User: The target is the GrdX protein from Bacillota.

Target sequence: MLVITNNPKVKDYIQRFNLEPRFTIVWVEGYTEDVLAKVRDLCHSGHKLLTHPLTGSIKPNQTPYKTVVLEKLEQESDYDSILTAEISYLKTKEFLEKRPRPKKIELFLEDFAVIDLDFFKSFLYSVGLIK

Starting minibinder: SEAEKAARDARVAKEARRLLKEFAELLAQYAKAKGKGELERLASKIEAVASKLITLFRKQDELSPEIRSLRHQALFYTFFFYWLVEQN

A model of the two together, with the target as the first chain:
Amino acid sequence: MLVITNNPKVKDYIQRFNLEPRFTIVWVEGYTEDVLAKVRDLCHSGHKLLTHPLTGSIKPNQTPYKTVVLEKLEQESDYDSILTAEISYLKTKEFLEKRPRPKKIELFLEDFAVIDLDFFKSFLYSVGLIK
Amino acid sequence: SEAEKAARDARVAKEARRLLKEFAELLAQYAKAKGKGELERLASKIEAVASKLITLFRKQDELSPEIRSLRHQALFYTFFFYWLVEQN
Repeated sequence: MLVITNNPKVKDYIQRFNLEPRFTIVWVEGYTEDVLAKVRDLCHSGHKLLTHPLTGSIKPNQTPYKTVVLEKLEQESDYDSILTAEISYLKTKEFLEKRPRPKKIELFLEDFAVIDLDFFKSFLYSVGLIK
Repeated sequence: SEAEKAARDARVAKEARRLLKEFAELLAQYAKAKGKGELERLASKIEAVASKLITLFRKQDELSPEIRSLRHQALFYTFFFYWLVEQN
């Protein structure tokens, strides 16, 4: 499985709990929208969404961090994943245009990173990789 | 113990709800304020409330679903406050 993330807490969690054999980390520099752009491109190149790009109550223009889990497909594209990834990216750009992130949000990066890690842990729980 | 964790979570949730109510009230006042002095006074109070909420949540090792939801709300209010600051 591929983990598309800009969140150092997710990377550290995978390493600390020996999840590396199950996950390939695709590191993204930037904010949520940059992660979603990479996810969109990977969905177009034969990957399936295992998590929704706009998960949780935190809107994409609020949080700087995002983690999305993908599965590489052998032969066919998953059109539901492509559509969902495109819509998620477009919605994120629309939210950012309406209410861009204030500069002072950088004071709370750790807090947002913890929230994003919690969503990743919820996925791990749902697929039986943690208890 | 589970009883001790539940009691701590209840205390944290109660304090978080109190602070979030104060935060929302101050944000409403800040959005309507017209004078530079009033804006600065309200901003100082808002930053104090935001700091208390962040400190409260950072002390928690593991979050119940309710406390997680309250933390999300605190971060939304903090985002909205600093967005308002940049509009002024």

Expert: The structures and outcomes discussed here are computed predictions, plausible but not confirmed by measurement.

User: The first candidate changes L to I at position 75 of the binder. What happens?

Expert: The modelled interface deteriorates sharply. In the starting design, L75 sits on helix 3 against the target's D111, F112 and I115, whereas the isoleucine variant has no reliable placement. Isoleucine is equally large but branches closer to the backbone, which suggests that shape matters here. The start remains the running best.

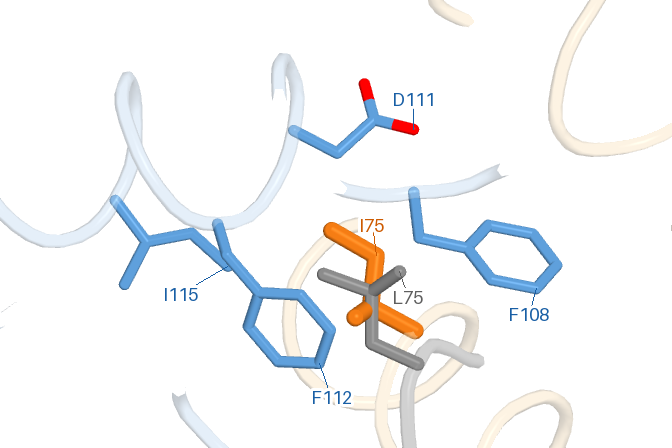
L to I at position 75, with the old side chain gray, the new one orange and target residues F108, D111, F112 and I115 blue. Dashes in these pictures mark polar contacts in a single prediction; the text counts only contacts that most of the models share.

User: What about E to Y at position 86?

Expert: This brings a large deterioration, so E86 stays. Near the end of helix 3, the glutamate rests against the target's P102 and hydrogen-bonds to the backbone of K103. The tyrosine variant cannot be positioned with confidence. A bulky ring is probably a poor substitute for a carboxylate that accepts a backbone hydrogen bond.

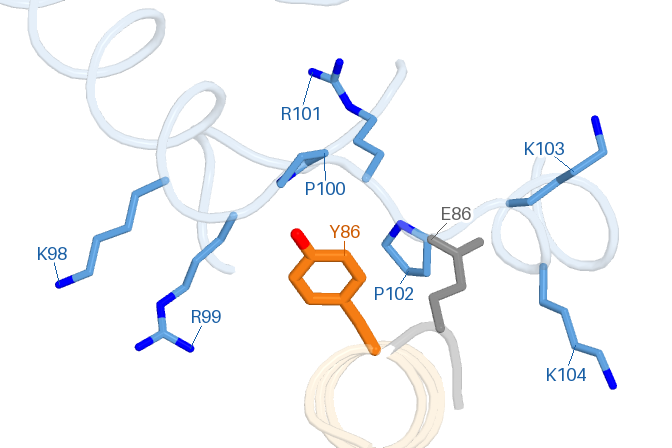
E to Y at position 86, beside the target's stretch from K98 to K104.

User: How does F to R at position 79 fare?

Expert: The modelled interface deteriorates severely, and the replacement is dropped. Binder F79, on helix 3, nestles among the target's N61, Q62, R101, P102 and I105. With arginine, no dependable arrangement emerges. Losing the flat nonpolar ring and bringing a positive charge near target R101 could both contribute.

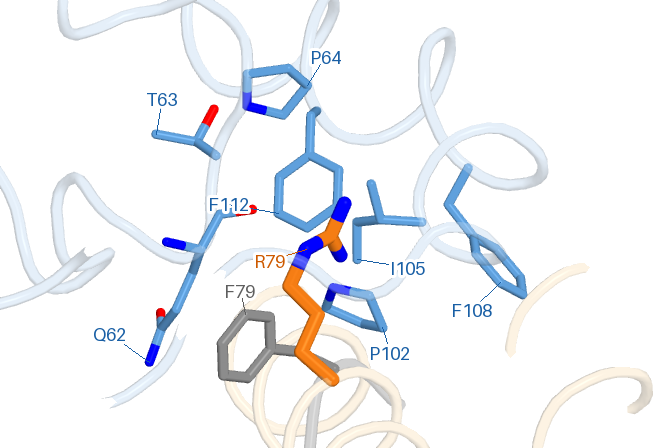
F to R at position 79, laid onto the earlier design's pose, with target residues including Q62, P102 and I105.

User: And R to Y at position 71?

Expert: The modelled interface improves greatly, making this candidate the running best. On helix 3, R71 forms a salt bridge with the target's D111. Tyrosine hydrogen-bonds to the same aspartate while lying against both it and target I115. Elsewhere, binder R68 gains contact with target F119, and binder L75 with target F108. The ring seems to suit a spot where an acid adjoins nonpolar surface, since it can serve both.

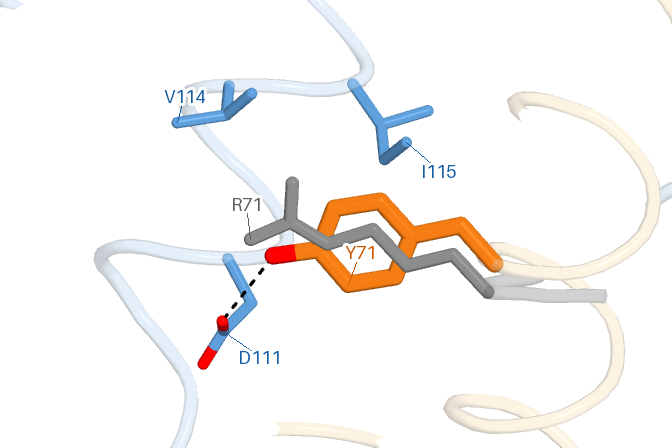
R to Y at position 71, with target residues D111, V114 and I115.

User: With Y71 in place, what does W to Y at position 83 do?

Expert: It makes the modelled interface deteriorate, so W83 is kept. Either ring on helix 3 leans on the target's R99, and the candidate even adds a contact between binder H72 and target S57. The contacts alone do not explain the loss, though tryptophan's broader face may cover the arginine better.

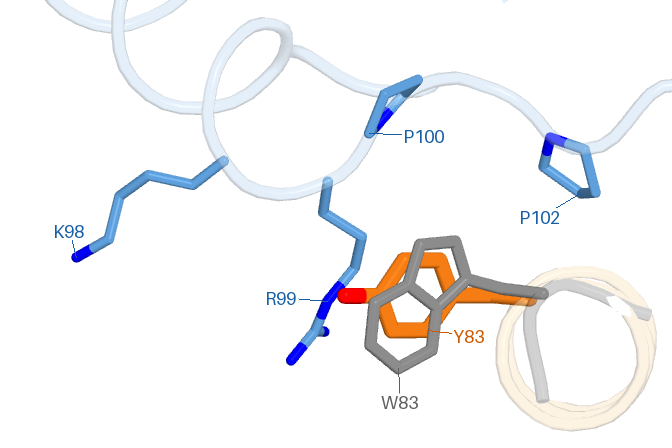
W to Y at position 83, with target residues K98, R99, P100 and P102.

User: What comes of H to S at position 72?

Expert: The modelled interface improves, and S72 joins Y71 in the running best. H72, on helix 3, touches the target's I58, I115 and F119. Serine only grazes I115, and binder L75 loses its contact with target F108. Reduced contact does not itself account for a gain, but perhaps histidine crowds this spot or is awkward to bury among nonpolar groups.

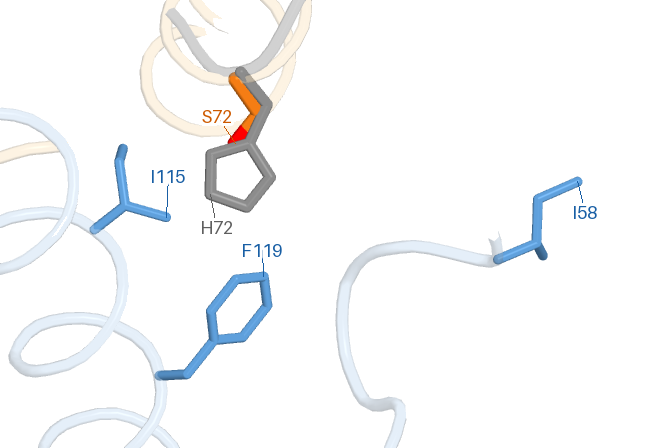
H to S at position 72, with target residues I58, I115 and F119.

User: How about L to F at position 75?

Expert: The modelled interface deteriorates steeply, and leucine stays. In the running best, L75 fits against the target's D111 and F112, but phenylalanine leaves the binder's placement uncertain. Since isoleucine also fares badly, the site appears to need leucine's particular shape as well as its nonpolar character.

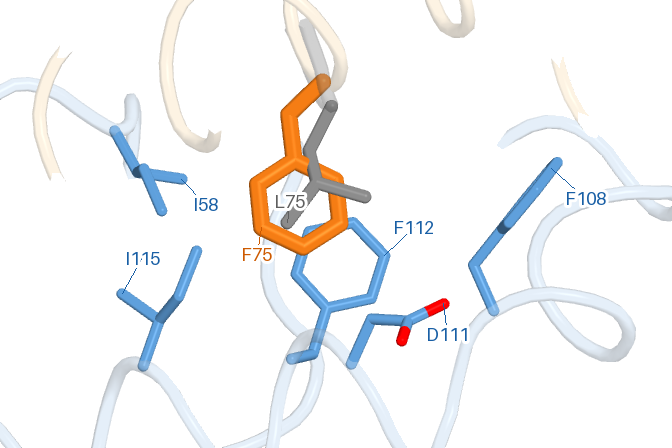
L to F at position 75, with target residues I58, F108, D111, F112 and I115.

User: And L to F at position 63?

Expert: The modelled interface is essentially unchanged, so the running best keeps L63. This binder loop residue lies against the target's D118. Phenylalanine preserves that contact and also reaches target V114, so there seems to be room for a larger group, without a clear reward.

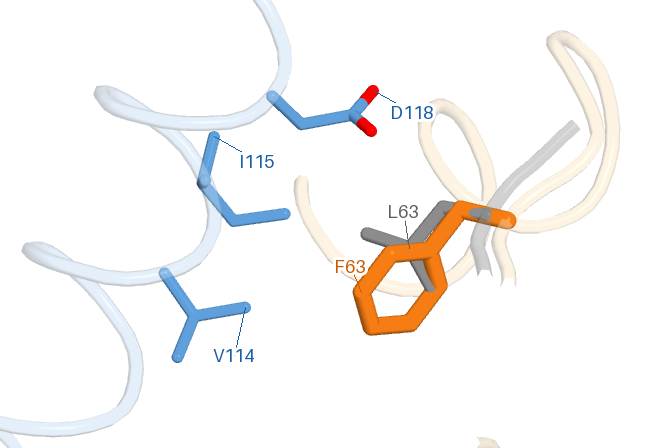
L to F at position 63, with target residues V114, I115 and D118.

User: What follows from Y to D at position 71?

Expert: A large deterioration follows, and Y71 is retained. The tyrosine hydrogen-bonds to the target's D111 and covers part of I115, while the aspartate variant yields no trustworthy pose. Aspartate would put a negative charge near D111 and offer little to I115, a likely double penalty.

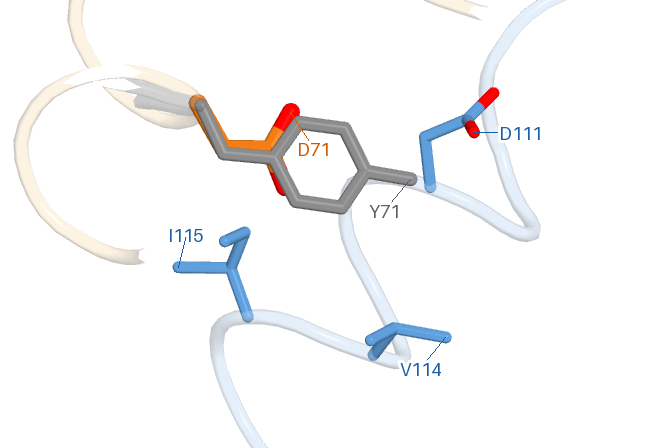
Y to D at position 71, laid onto the earlier design's pose, with target residues D111, V114 and I115.

User: Another candidate has E to F at position 86. How does it do?

Expert: The modelled interface deteriorates heavily, leaving the running best as it is. Glutamate's contacts with target P102 and the K103 backbone vanish, and phenylalanine finds no lasting partner. Binder R68 also loses its hydrogen bond to the target's D118 backbone, while binder F79 and F80 part from target R101 and R99, respectively. Together with the tyrosine result, this suggests that E86 anchors its end of the helix.

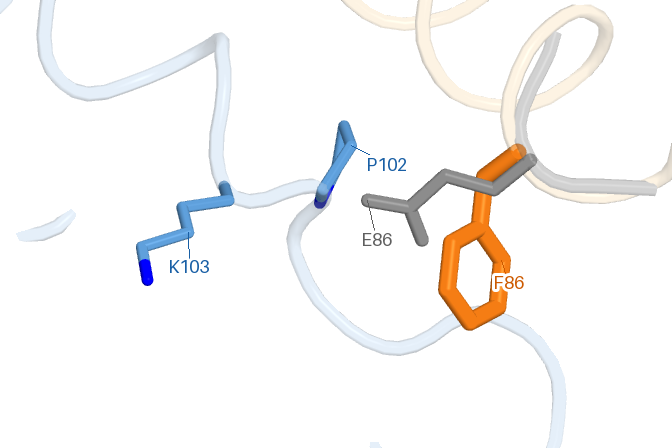
E to F at position 86, with target residues P102 and K103.

User: What about L to A at position 63?

Expert: Here the modelled interface deteriorates, so leucine remains. Unlike leucine, which reaches the target's D118, alanine makes no consistent contact, and binder F80 comes away from target R99. Given that phenylalanine is tolerated, this loop position probably needs enough bulk to span the gap.

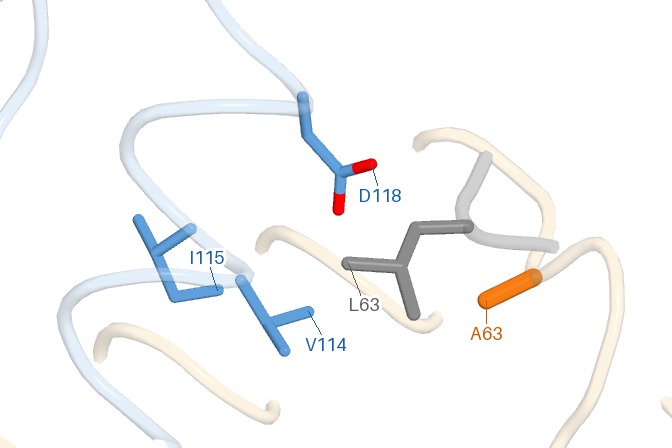
L to A at position 63, with target residues V114, I115 and D118.

User: What is the effect of R to E at position 58?

Expert: The modelled interface deteriorates drastically, and the replacement is discarded. From helix 2, R58 forms a salt bridge with the target's D111. Glutamate makes no stable contact and is presumably repelled by that acid. Binder I54 picks up a contact with D111, but binder R68 loses its hydrogen bond to the target's D118 backbone.

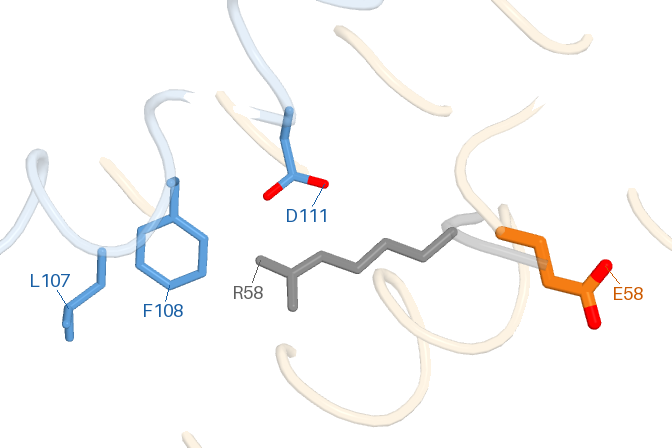
R to E at position 58, with target residues L107, F108 and D111.

User: And F to S at position 76?

Expert: With this replacement the modelled interface improves, so the running best now carries Y71, S72 and S76. F76, on helix 3, simply rests against the target's Q62, whereas serine hydrogen-bonds to it. A small hydroxyl group plausibly matches this polar loop residue better than a large nonpolar ring does.

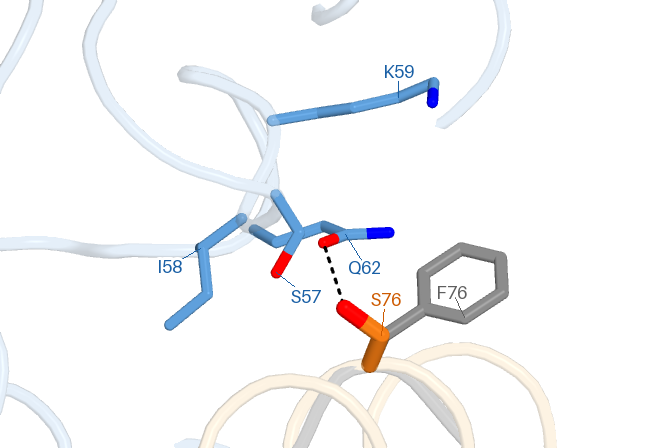
F to S at position 76, with target residues S57, I58, K59 and Q62.

User: How does S to A at position 72 compare?

Expert: The modelled interface holds about level, and S72 stays. In the running best, serine sits against the target's I58, and alanine does the same. The hydroxyl therefore looks dispensable, which fits the idea that the earlier gain comes from removing histidine.

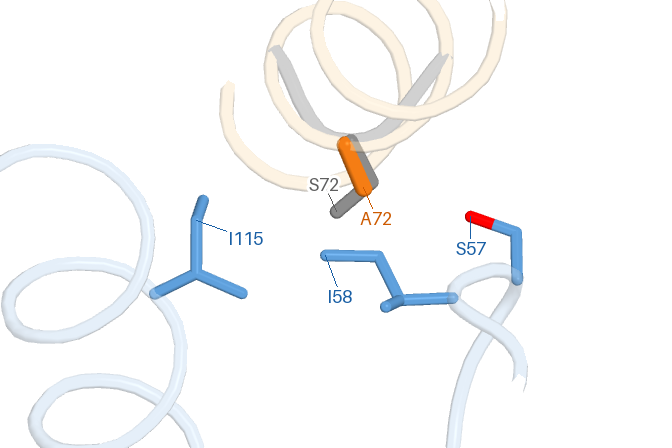
S to A at position 72, with target residues S57, I58 and I115.

User: What happens with R to G at position 68?

Expert: There is no appreciable change, and the running best keeps R68. This helix 3 arginine forms a salt bridge with the target's D118, hydrogen-bonds to its backbone and to S122, and lies along F119. Glycine merely brushes target I115 and D118, while binder L75 gains contact with target I58. The contacts do not explain why so much can be lost at so little cost: a well-connected residue is not necessarily essential.

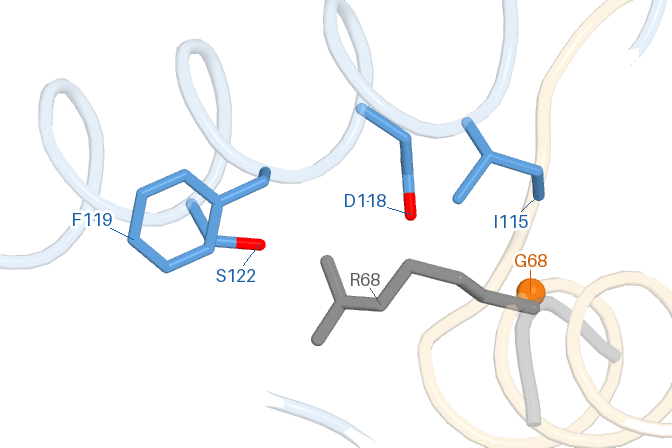
R to G at position 68, with target residues I115, D118, F119 and S122.

User: And R to H at position 58?

Expert: The modelled interface deteriorates, so arginine is kept. In the running best, R58 pairs with the charge of target D111 and hydrogen-bonds to the backbone of target L107. Histidine offers only a hydrogen bond to D111. Binder I54 gains contact with D111 too, while binder R68 loses its bond to the target's D118 backbone. Histidine costs less than glutamate does, consistent with a preference for positive over mostly neutral, and neutral over negative.

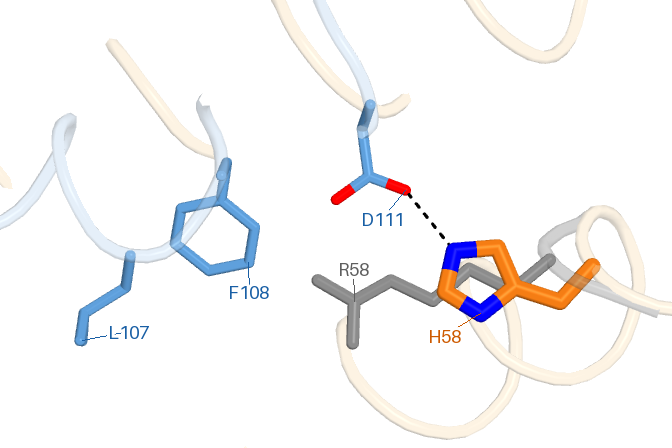
R to H at position 58, with target residues L107, F108 and D111.

User: What does S to N at position 72 give?

Expert: The modelled interface stays much the same, and serine is retained. Asparagine keeps the contact with the target's I58 and adds a hydrogen bond to the backbone of G56, while binder F79 loses touch with target R99. These changes may offset each other, and the position evidently tolerates a somewhat larger polar group.

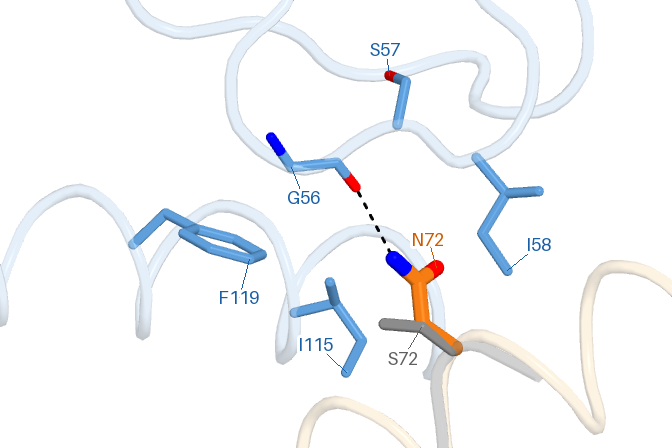
S to N at position 72, with target residues G56, S57, I58, I115 and F119.

User: How about T to Y at position 78?

Expert: This candidate's modelled interface deteriorates, so T78 stays. Both threonine and tyrosine meet the target's F108 from helix 3, so the contacts give no clear reason. The larger ring gains no new partner and may be harder to accommodate.

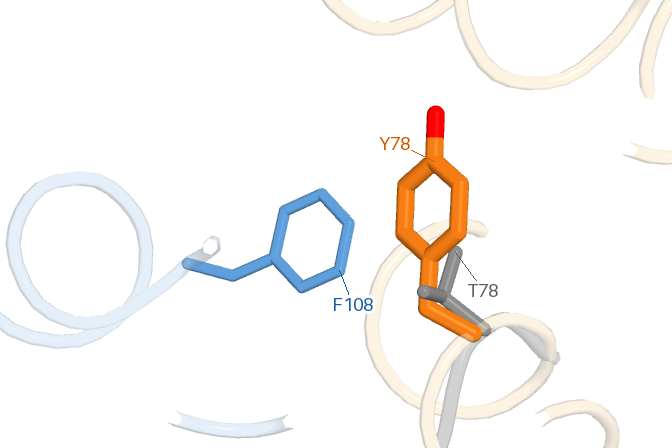
T to Y at position 78, with target residue F108.

User: Which design is best overall?

Expert: It is the one combining R to Y at position 71, H to S at position 72 and F to S at position 76. Its modelled interface improves greatly on the start and is predicted with confidence.

Final sequence: SEAEKAARDARVAKEARRLLKEFAELLAQYAKAKGKGELERLASKIEAVASKLITLFRKQDELSPEIRSLYSQALSYTFFFYWLVEQN

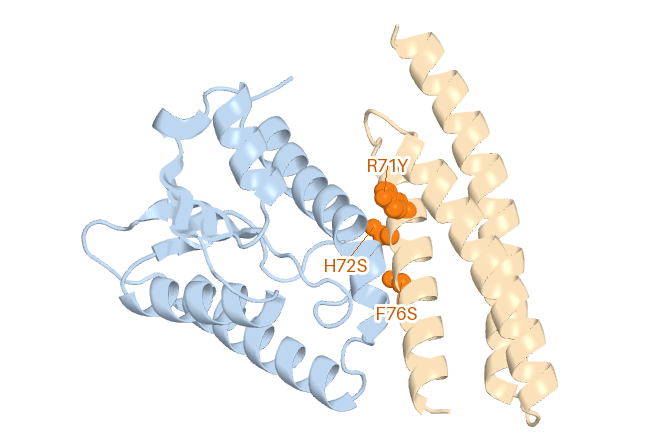
The whole final complex, with the target pale blue, the binder pale orange and the side chains that differ from the start as orange spheres.

User: What does this target want from a binder?

Expert: The predictions favor a binder that surrounds the target's D111 and covers the nonpolar surface beside it. On the binder, that means a long positive side chain at 58, tyrosine at 71 for both hydrogen bonding and packing, and leucine at 75. Along the target's stretch from R99 to I105, they favor binder F79, the broad ring of W83, and E86 with its hydrogen bond to the target backbone. Binder I54, F80 and Y82 also make contact, but their preferences are untested.

Facing the target loop around I58 and Q62, compact binder residues are favored: serine, alanine or asparagine at 72, and serine at 76. Binder position 63 does better with leucine or phenylalanine than with alanine, 78 prefers threonine to tyrosine, and 68 tolerates even glycine. The predictions argue most strongly against acids at 58 or 71, isoleucine or phenylalanine at 75, arginine at 79, and tyrosine or phenylalanine at 86.